Substitutions in a Nanobody Directed at a CMP/dCMP-Type Deaminase

An aspartate sat on a helix of the target, a CMP/dCMP-type deaminase domain-containing protein, with its negative charge beside a patch of leucine, valine and tyrosine. The starting nanobody met the aspartate with a lysine and an arginine from CDR3 and covered the patch with CDR2 leucines. None of these binders was made or assayed; all structures and binding effects were computed.

Target sequence: MTAADITRRLLDVIEHDILPLTEKGVAAGNKVFGAAIIRKSDLSLVLAETNNELENPLWHGEVHTLKRFYELGERPATKDLIFLSTHEPCTMCMSAITWAGFDNFYYFFSHEDSRDAFAIPHDLKILKEVFGLEPGGYRKANAFWNCYAIADLVAVDDDAERLVAQSKRIRAVYDRLSQQYQSGKSDNDIPLN

Starting nanobody: QVQLVESGGGLVQAGGSLRLSCAASGFTPSPSIFYWYRQAPGKEREWVAAILWGLGLTRYADSVKGRFTISRDNAKNTVYLQMNSLKPEDTAVYYCNVKRRNYGGRAEHYWGQGTQVTVSA

Folding the sequences together gives this model.
């Protein structure tokens, strides 16, 4: 099992396991954020989920995924698992990943992408206003975990051209879903919509 | 303050070997991608090799595959470029570059001063 196998698997999980769930959630009026939990040993999927902020504003993609993970009857140890976020976690979700004992997470879209491409600026604003940190001021490697932008993994993969094409395909789907969410968001009661 | 200092350049005969070093300071290298670039006289700067420090993933330009190896030493905060089977067309100033994601997802590039490599026929 190589780090290159991880990169390729992460993109496949976003495209084939997370996005179908998010398409349904966005059709119901939810945001575009999702997450998945994958086994380190064989890269098998444990769980994929999308946010459900309409039901509970705390059910971000990451926290919703963790909620369902702990509802399973039997669970692998989190040190043996990979945490995948479609969008760089906010401070709440980052803390949840930490408390659950993951030693890693990977993300496809950055906080800046959430603000600039998805018109949802809250993660960076919370970092600055609540925690006094400039955008992305948290440590990406620390005593609890290392985190990685998937774009950086793609950039150093020998098959980068194919993975960039896959990434563009994924982004195009998210752009469409973002427009769908934004067109109806004034009708929802999500506090930080 | 981010600093990159290259060393190890010099004059070498074709077919020979040279090892370049890039000492990094002023930041935690683990999440960053390090690059070697080179620029021959009268030519544009070109990418040579990359390493994602934390995971050790590497990528090479086709012109150097099988001859050059990029690596890093965590204890010394140093990136290396081992250059074997050198050719006169490898003659260039070699630059170390780091792509850091500072705050947020934005990436910034920082450059070293360069080190001259000359490969004689």

Residues are numbered sequentially along each chain, without an antibody numbering scheme. Every substitution was in the binder and was made on the running best.

1. G105S replaced a CDR3 glycine that grazed target E88, S110 and E112. The result was a predicted improvement in binding, and the mutant became the running best. The serine only brushed E112, so its contacts did not explain the gain; it may have restricted a flexible loop.

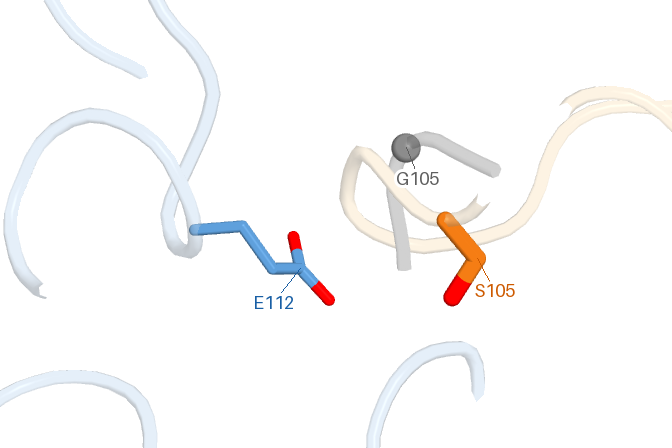
G105S near target E112, with the old binder laid onto the new pose, the old side chain gray, the new one orange and target residues blue. Throughout, dashed lines are the polar contacts of just the one model drawn; the discussion ignores those that don't recur across predictions.

2. I33W/G104Q altered a CDR1 isoleucine resting on target D152 and V156 and a CDR3 glycine skimming target S110 and E112. The pair greatly destabilized the modelled complex and was dropped. No reliable pose emerged. Tryptophan may have been too large to fit against the helix, although the glutamine could also have been responsible.

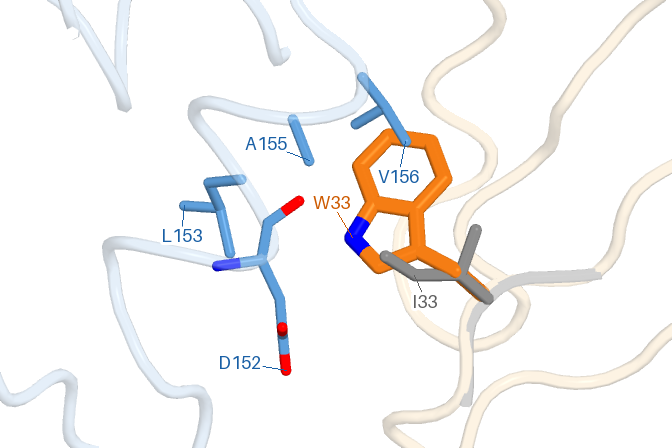
I33W laid onto the earlier pose, beside target D152, L153, A155 and V156.

3. L55Y changed a CDR2 leucine that lay against target Y106, Y148 and L153. With tyrosine in place, predicted binding was far weaker than for the running best, and leucine was kept. The binder could not be placed with confidence, suggesting that this hydrophobic patch accommodated a branched aliphatic group better than a long, rigid ring.

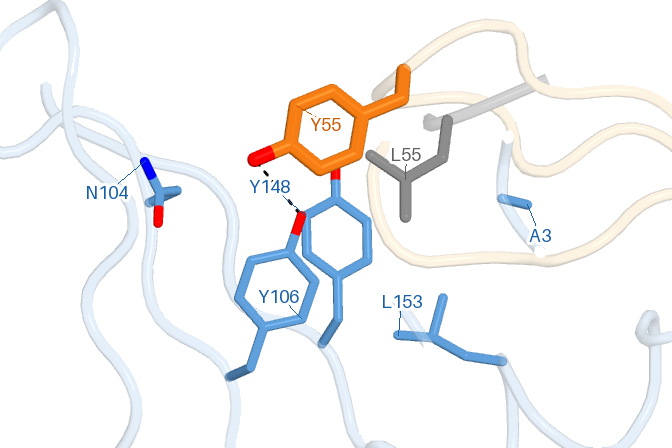
L55Y among target A3, Y106, Y148 and L153.

4. L55F/Y103W replaced the same leucine and a CDR3 tyrosine that contacted target H111, L124, P135 and G136. Introducing the pair sharply lowered predicted binding, and neither was retained. Again there was no convincing pose. Phenylalanine lacks tyrosine's hydroxyl, so ring bulk at 55 could account for both mutants, but the tryptophan's effect was not separated.

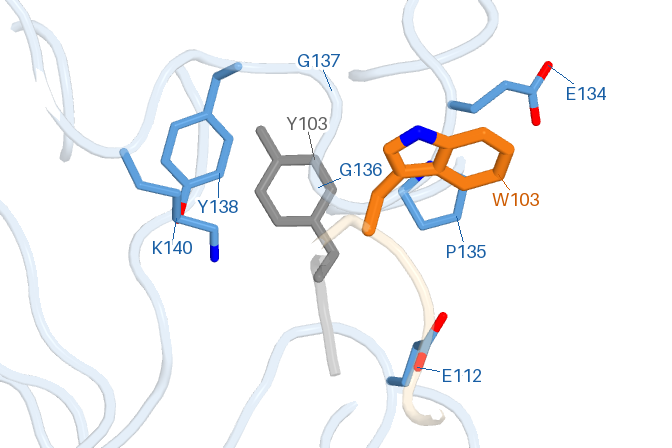
Y103W beside target E112, P135, G136 and K140.

5. P31T/Y103E exchanged a CDR1 proline touching target K140, together with the same CDR3 tyrosine. Predicted binding improved, and both substitutions were carried forward. T31 kept K140 and also reached target N146 and Y148. E103 traded the aromatic packing for a salt bridge to target R139, while binder G104 gained a backbone hydrogen bond with target G136. Broader CDR1 contact, charge pairing or both may have helped.

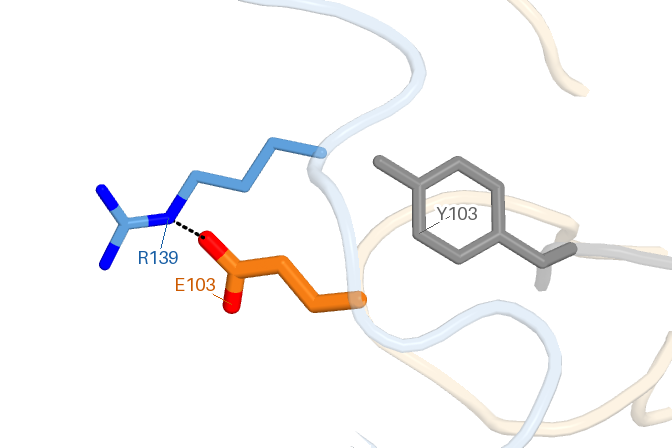
Y103E and target R139, with the old binder laid onto the new pose.

6. S30A/T58Q removed a CDR1 hydroxyl bonded to target N146 and replaced a CDR2 threonine at the fringe of target V156 and D158. The modelled complex was about as stable as before, so the running best stood. A30 made only glancing contacts, as did Q58, and binder G104 lost its bond to target G136. Neither hydrogen bond appeared indispensable.

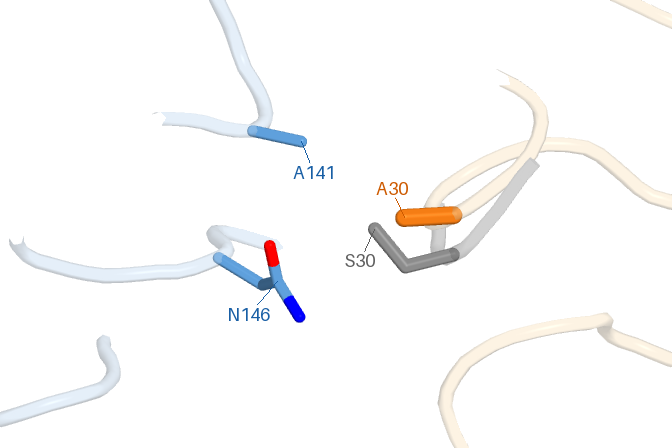
S30A near target A141 and N146.

7. S30G/G104S changed that serine and the glycine whose backbone bonded to target G136. With both in place, predicted binding was weaker than for the running best, and they were discarded. G30 scarcely reached target A141, S104 bonded to the backbone of target P135 instead, and binder R101 left target K140. Since alanine had been tolerated at 30, added flexibility there or altered loop geometry at 104 seemed likelier causes than the missing hydroxyl.

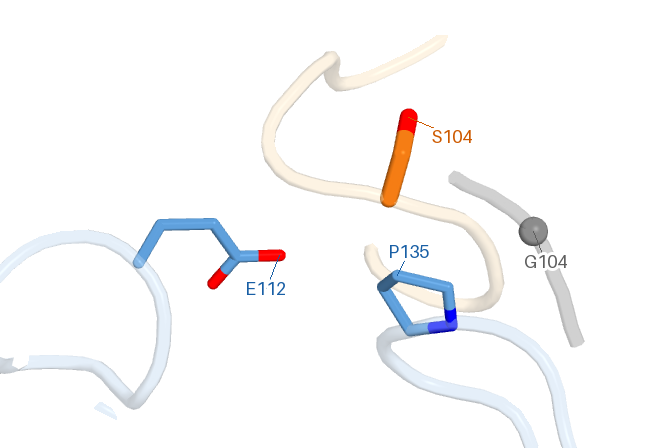
G104S near target E112 and P135, with the old binder laid onto the new pose.

8. G54D put a carboxylate on a CDR2 glycine that had only light contact with target Y148. This lowered predicted binding, and glycine was kept. D54 formed hydrogen bonds with target N146 and Y148, but binder L52 and L55 both came away from target L153, and binder R101 from target A149. The new polar contacts apparently cost more in hydrophobic packing than they returned.

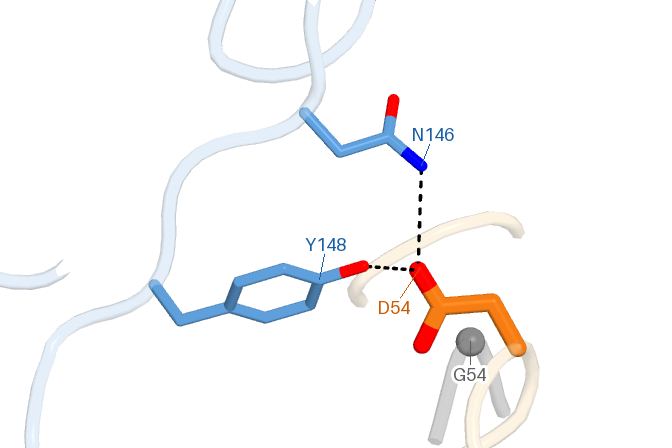
G54D with target N146 and Y148.

9. I33L/G104R replaced the isoleucine on target D152 and V156 and the glycine bonded to target G136. A decline in predicted binding followed, and the mutant was set aside. L33 held D152 but lost V156, while R104 merely brushed target E112 and P135, forming no salt bridge. Binder L57, R59 and R101 also shed contacts. Isoleucine's branching may have suited the helix better, or position 104 may have needed glycine's backbone freedom.

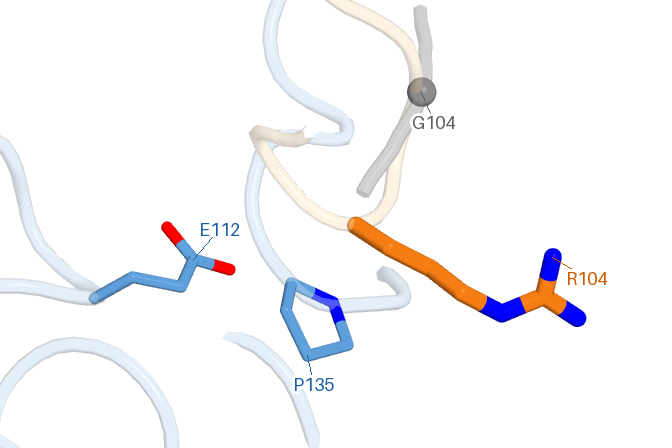
G104R near target E112 and P135, with the old binder laid onto the new pose.

10. S30L/G54E enlarged the serine bonded to target N146 and the glycine beside target Y148. The pair strongly destabilized the modelled complex and was not kept. L30 rested on target A141, and E54 hydrogen-bonded to N146 and Y148, but binder T31 lost N146 and binder L55 again lost target L153. As with aspartate, an acidic side chain at 54 seemed to displace CDR2; the leucine may have added crowding.

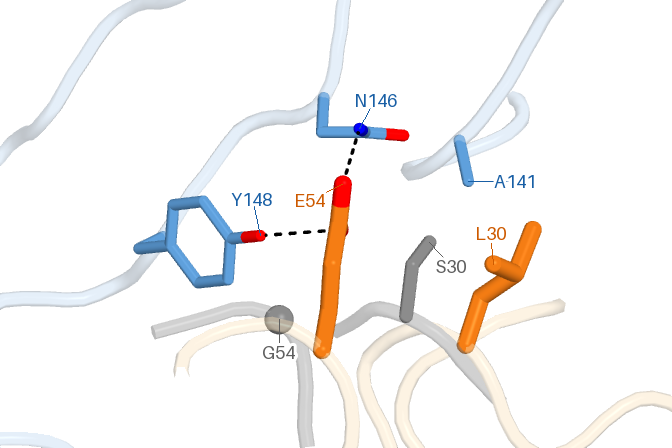
S30L/G54E with target A141, N146 and Y148.

11. T31G removed the CDR1 side chain lying on target K140, N146 and Y148. With glycine there, predicted binding was much weaker than for the running best, so threonine stayed. No dependable pose was found. Proline and threonine both supply a contact surface and restrain the backbone, and glycine probably fell short in one or both respects.

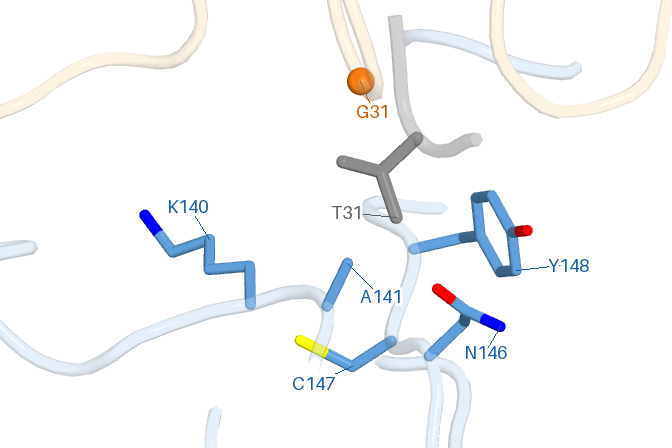
T31G beside target K140, N146 and Y148.

12. L57V/R106K shortened a CDR2 leucine spanning target A3, A4, L153 and V156 and exchanged a CDR3 arginine that had no persistent target contact. Introducing them greatly reduced predicted binding, and both were dropped. V57 reached only A3 and V156, binder R59 lost target D157, and K106 remained unengaged. Leucine's reach across the helices was the likelier loss, though it was not tested alone.

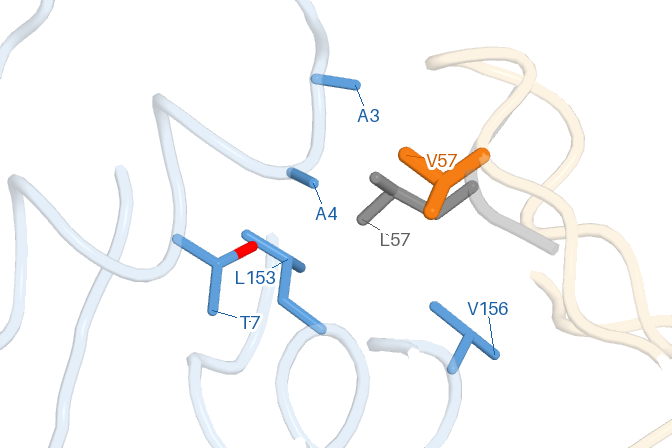
L57V among target A3, A4, L153 and V156.

13. K99M/S105N replaced a CDR3 lysine salt-bridged to target D152 and the serine, which by then packed and bonded against target P135. The result was an improvement in predicted binding, giving a new running best. M99 hardly touched D152, but binder R101 kept its salt bridge there. N105 hydrogen-bonded to target E88, Y107 and E112 and lay against Y107 and S110. An amide both donates and accepts hydrogen bonds, which plausibly suited this polar site, although methionine may have contributed.

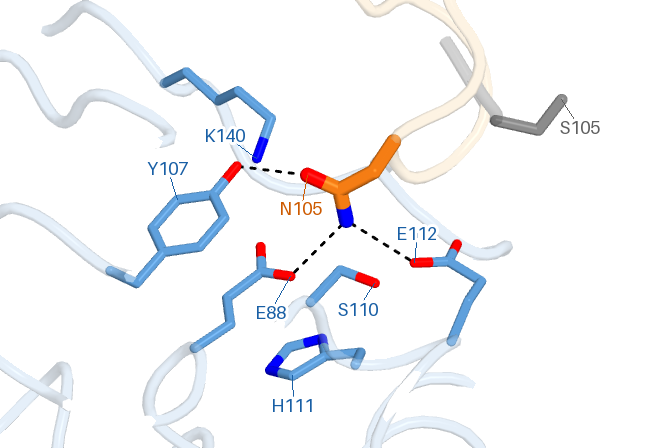
S105N with target E88, Y107, S110 and E112, the old binder laid onto the new pose.

14. A50Y/N105L changed a CDR2 alanine just touching target V156 and the asparagine bonded to target E88, Y107 and E112. The modelled complex was severely destabilized, and the running best was retained. No credible pose remained. Leucine resembles asparagine in size but cannot make its side-chain hydrogen bonds; tyrosine may also have crowded V156.

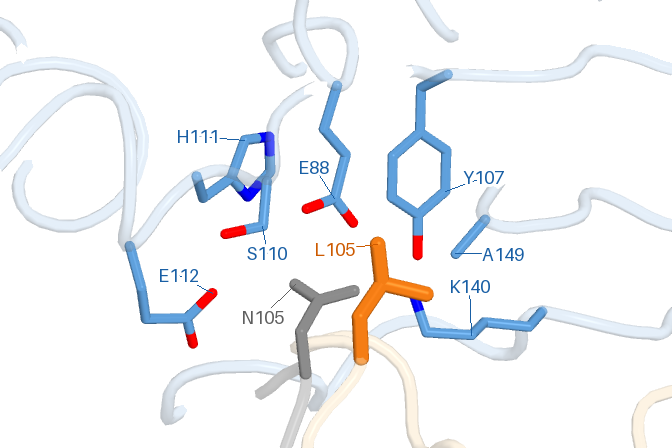
N105L laid onto the earlier pose, among target E88, Y107, S110 and E112.

15. E103D/N105Y shortened the glutamate, which now only grazed target P135, and replaced the same hydrogen-bonded asparagine. With these in place, predicted binding was far weaker than for the running best, and neither was adopted. D103 sat near the like charge of target E112, while Y105 packed against S110 and E112 without the hydrogen bonds. Repulsion, lost polar contacts or both probably explained the drop.

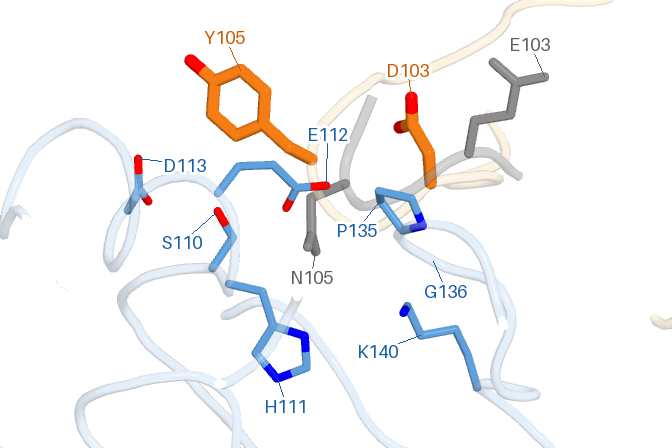
E103D/N105Y near target S110, E112 and P135.

The best design overall was mutant 13, which differed from the start by P31T/K99M/Y103E/G105N. Its interface was modelled with confidence, and its predicted binding was far stronger than that of the starting nanobody.

Final nanobody: QVQLVESGGGLVQAGGSLRLSCAASGFTPSTSIFYWYRQAPGKEREWVAAILWGLGLTRYADSVKGRFTISRDNAKNTVYLQMNSLKPEDTAVYYCNVMRRNEGNRAEHYWGQGTQVTVSA

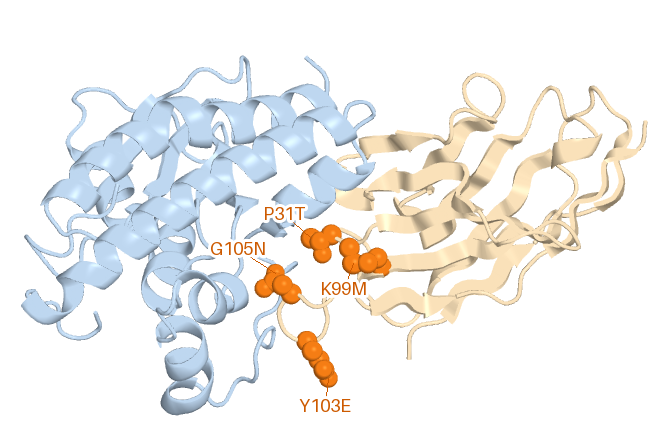
The final complex, with the target pale blue, the binder pale orange and side chains that differ from the start shown as orange spheres.

For this target, the predictions favored an aliphatic core with polar contacts around it. Binder I33, L52, L55 and L57 together covered target Y148, L153 and V156, with L57 extending to A3 and A4. Binder R101 paired with target D152, making the lysine at 99 expendable, and binder R59 bonded to the backbone of target A155. In CDR1, threonine at 31 fitted against target N146 and Y148, beside a small serine or alanine at 30. In CDR3, asparagine at 105 suited target E88, Y107 and E112. Glutamate was accommodated at 103, although its salt bridge did not persist.

The clearest things to avoid, each predicted from a single substitution, were tyrosine at 55, glycine at 31 and aspartate at 54. Paired substitutions argued more tentatively against other rings at 33, 50 or 55, a shorter side chain at 57, replacing G104, and bulky or nonpolar residues at 105. New hydrogen bonds were not favored when they came at the expense of packing on target L153.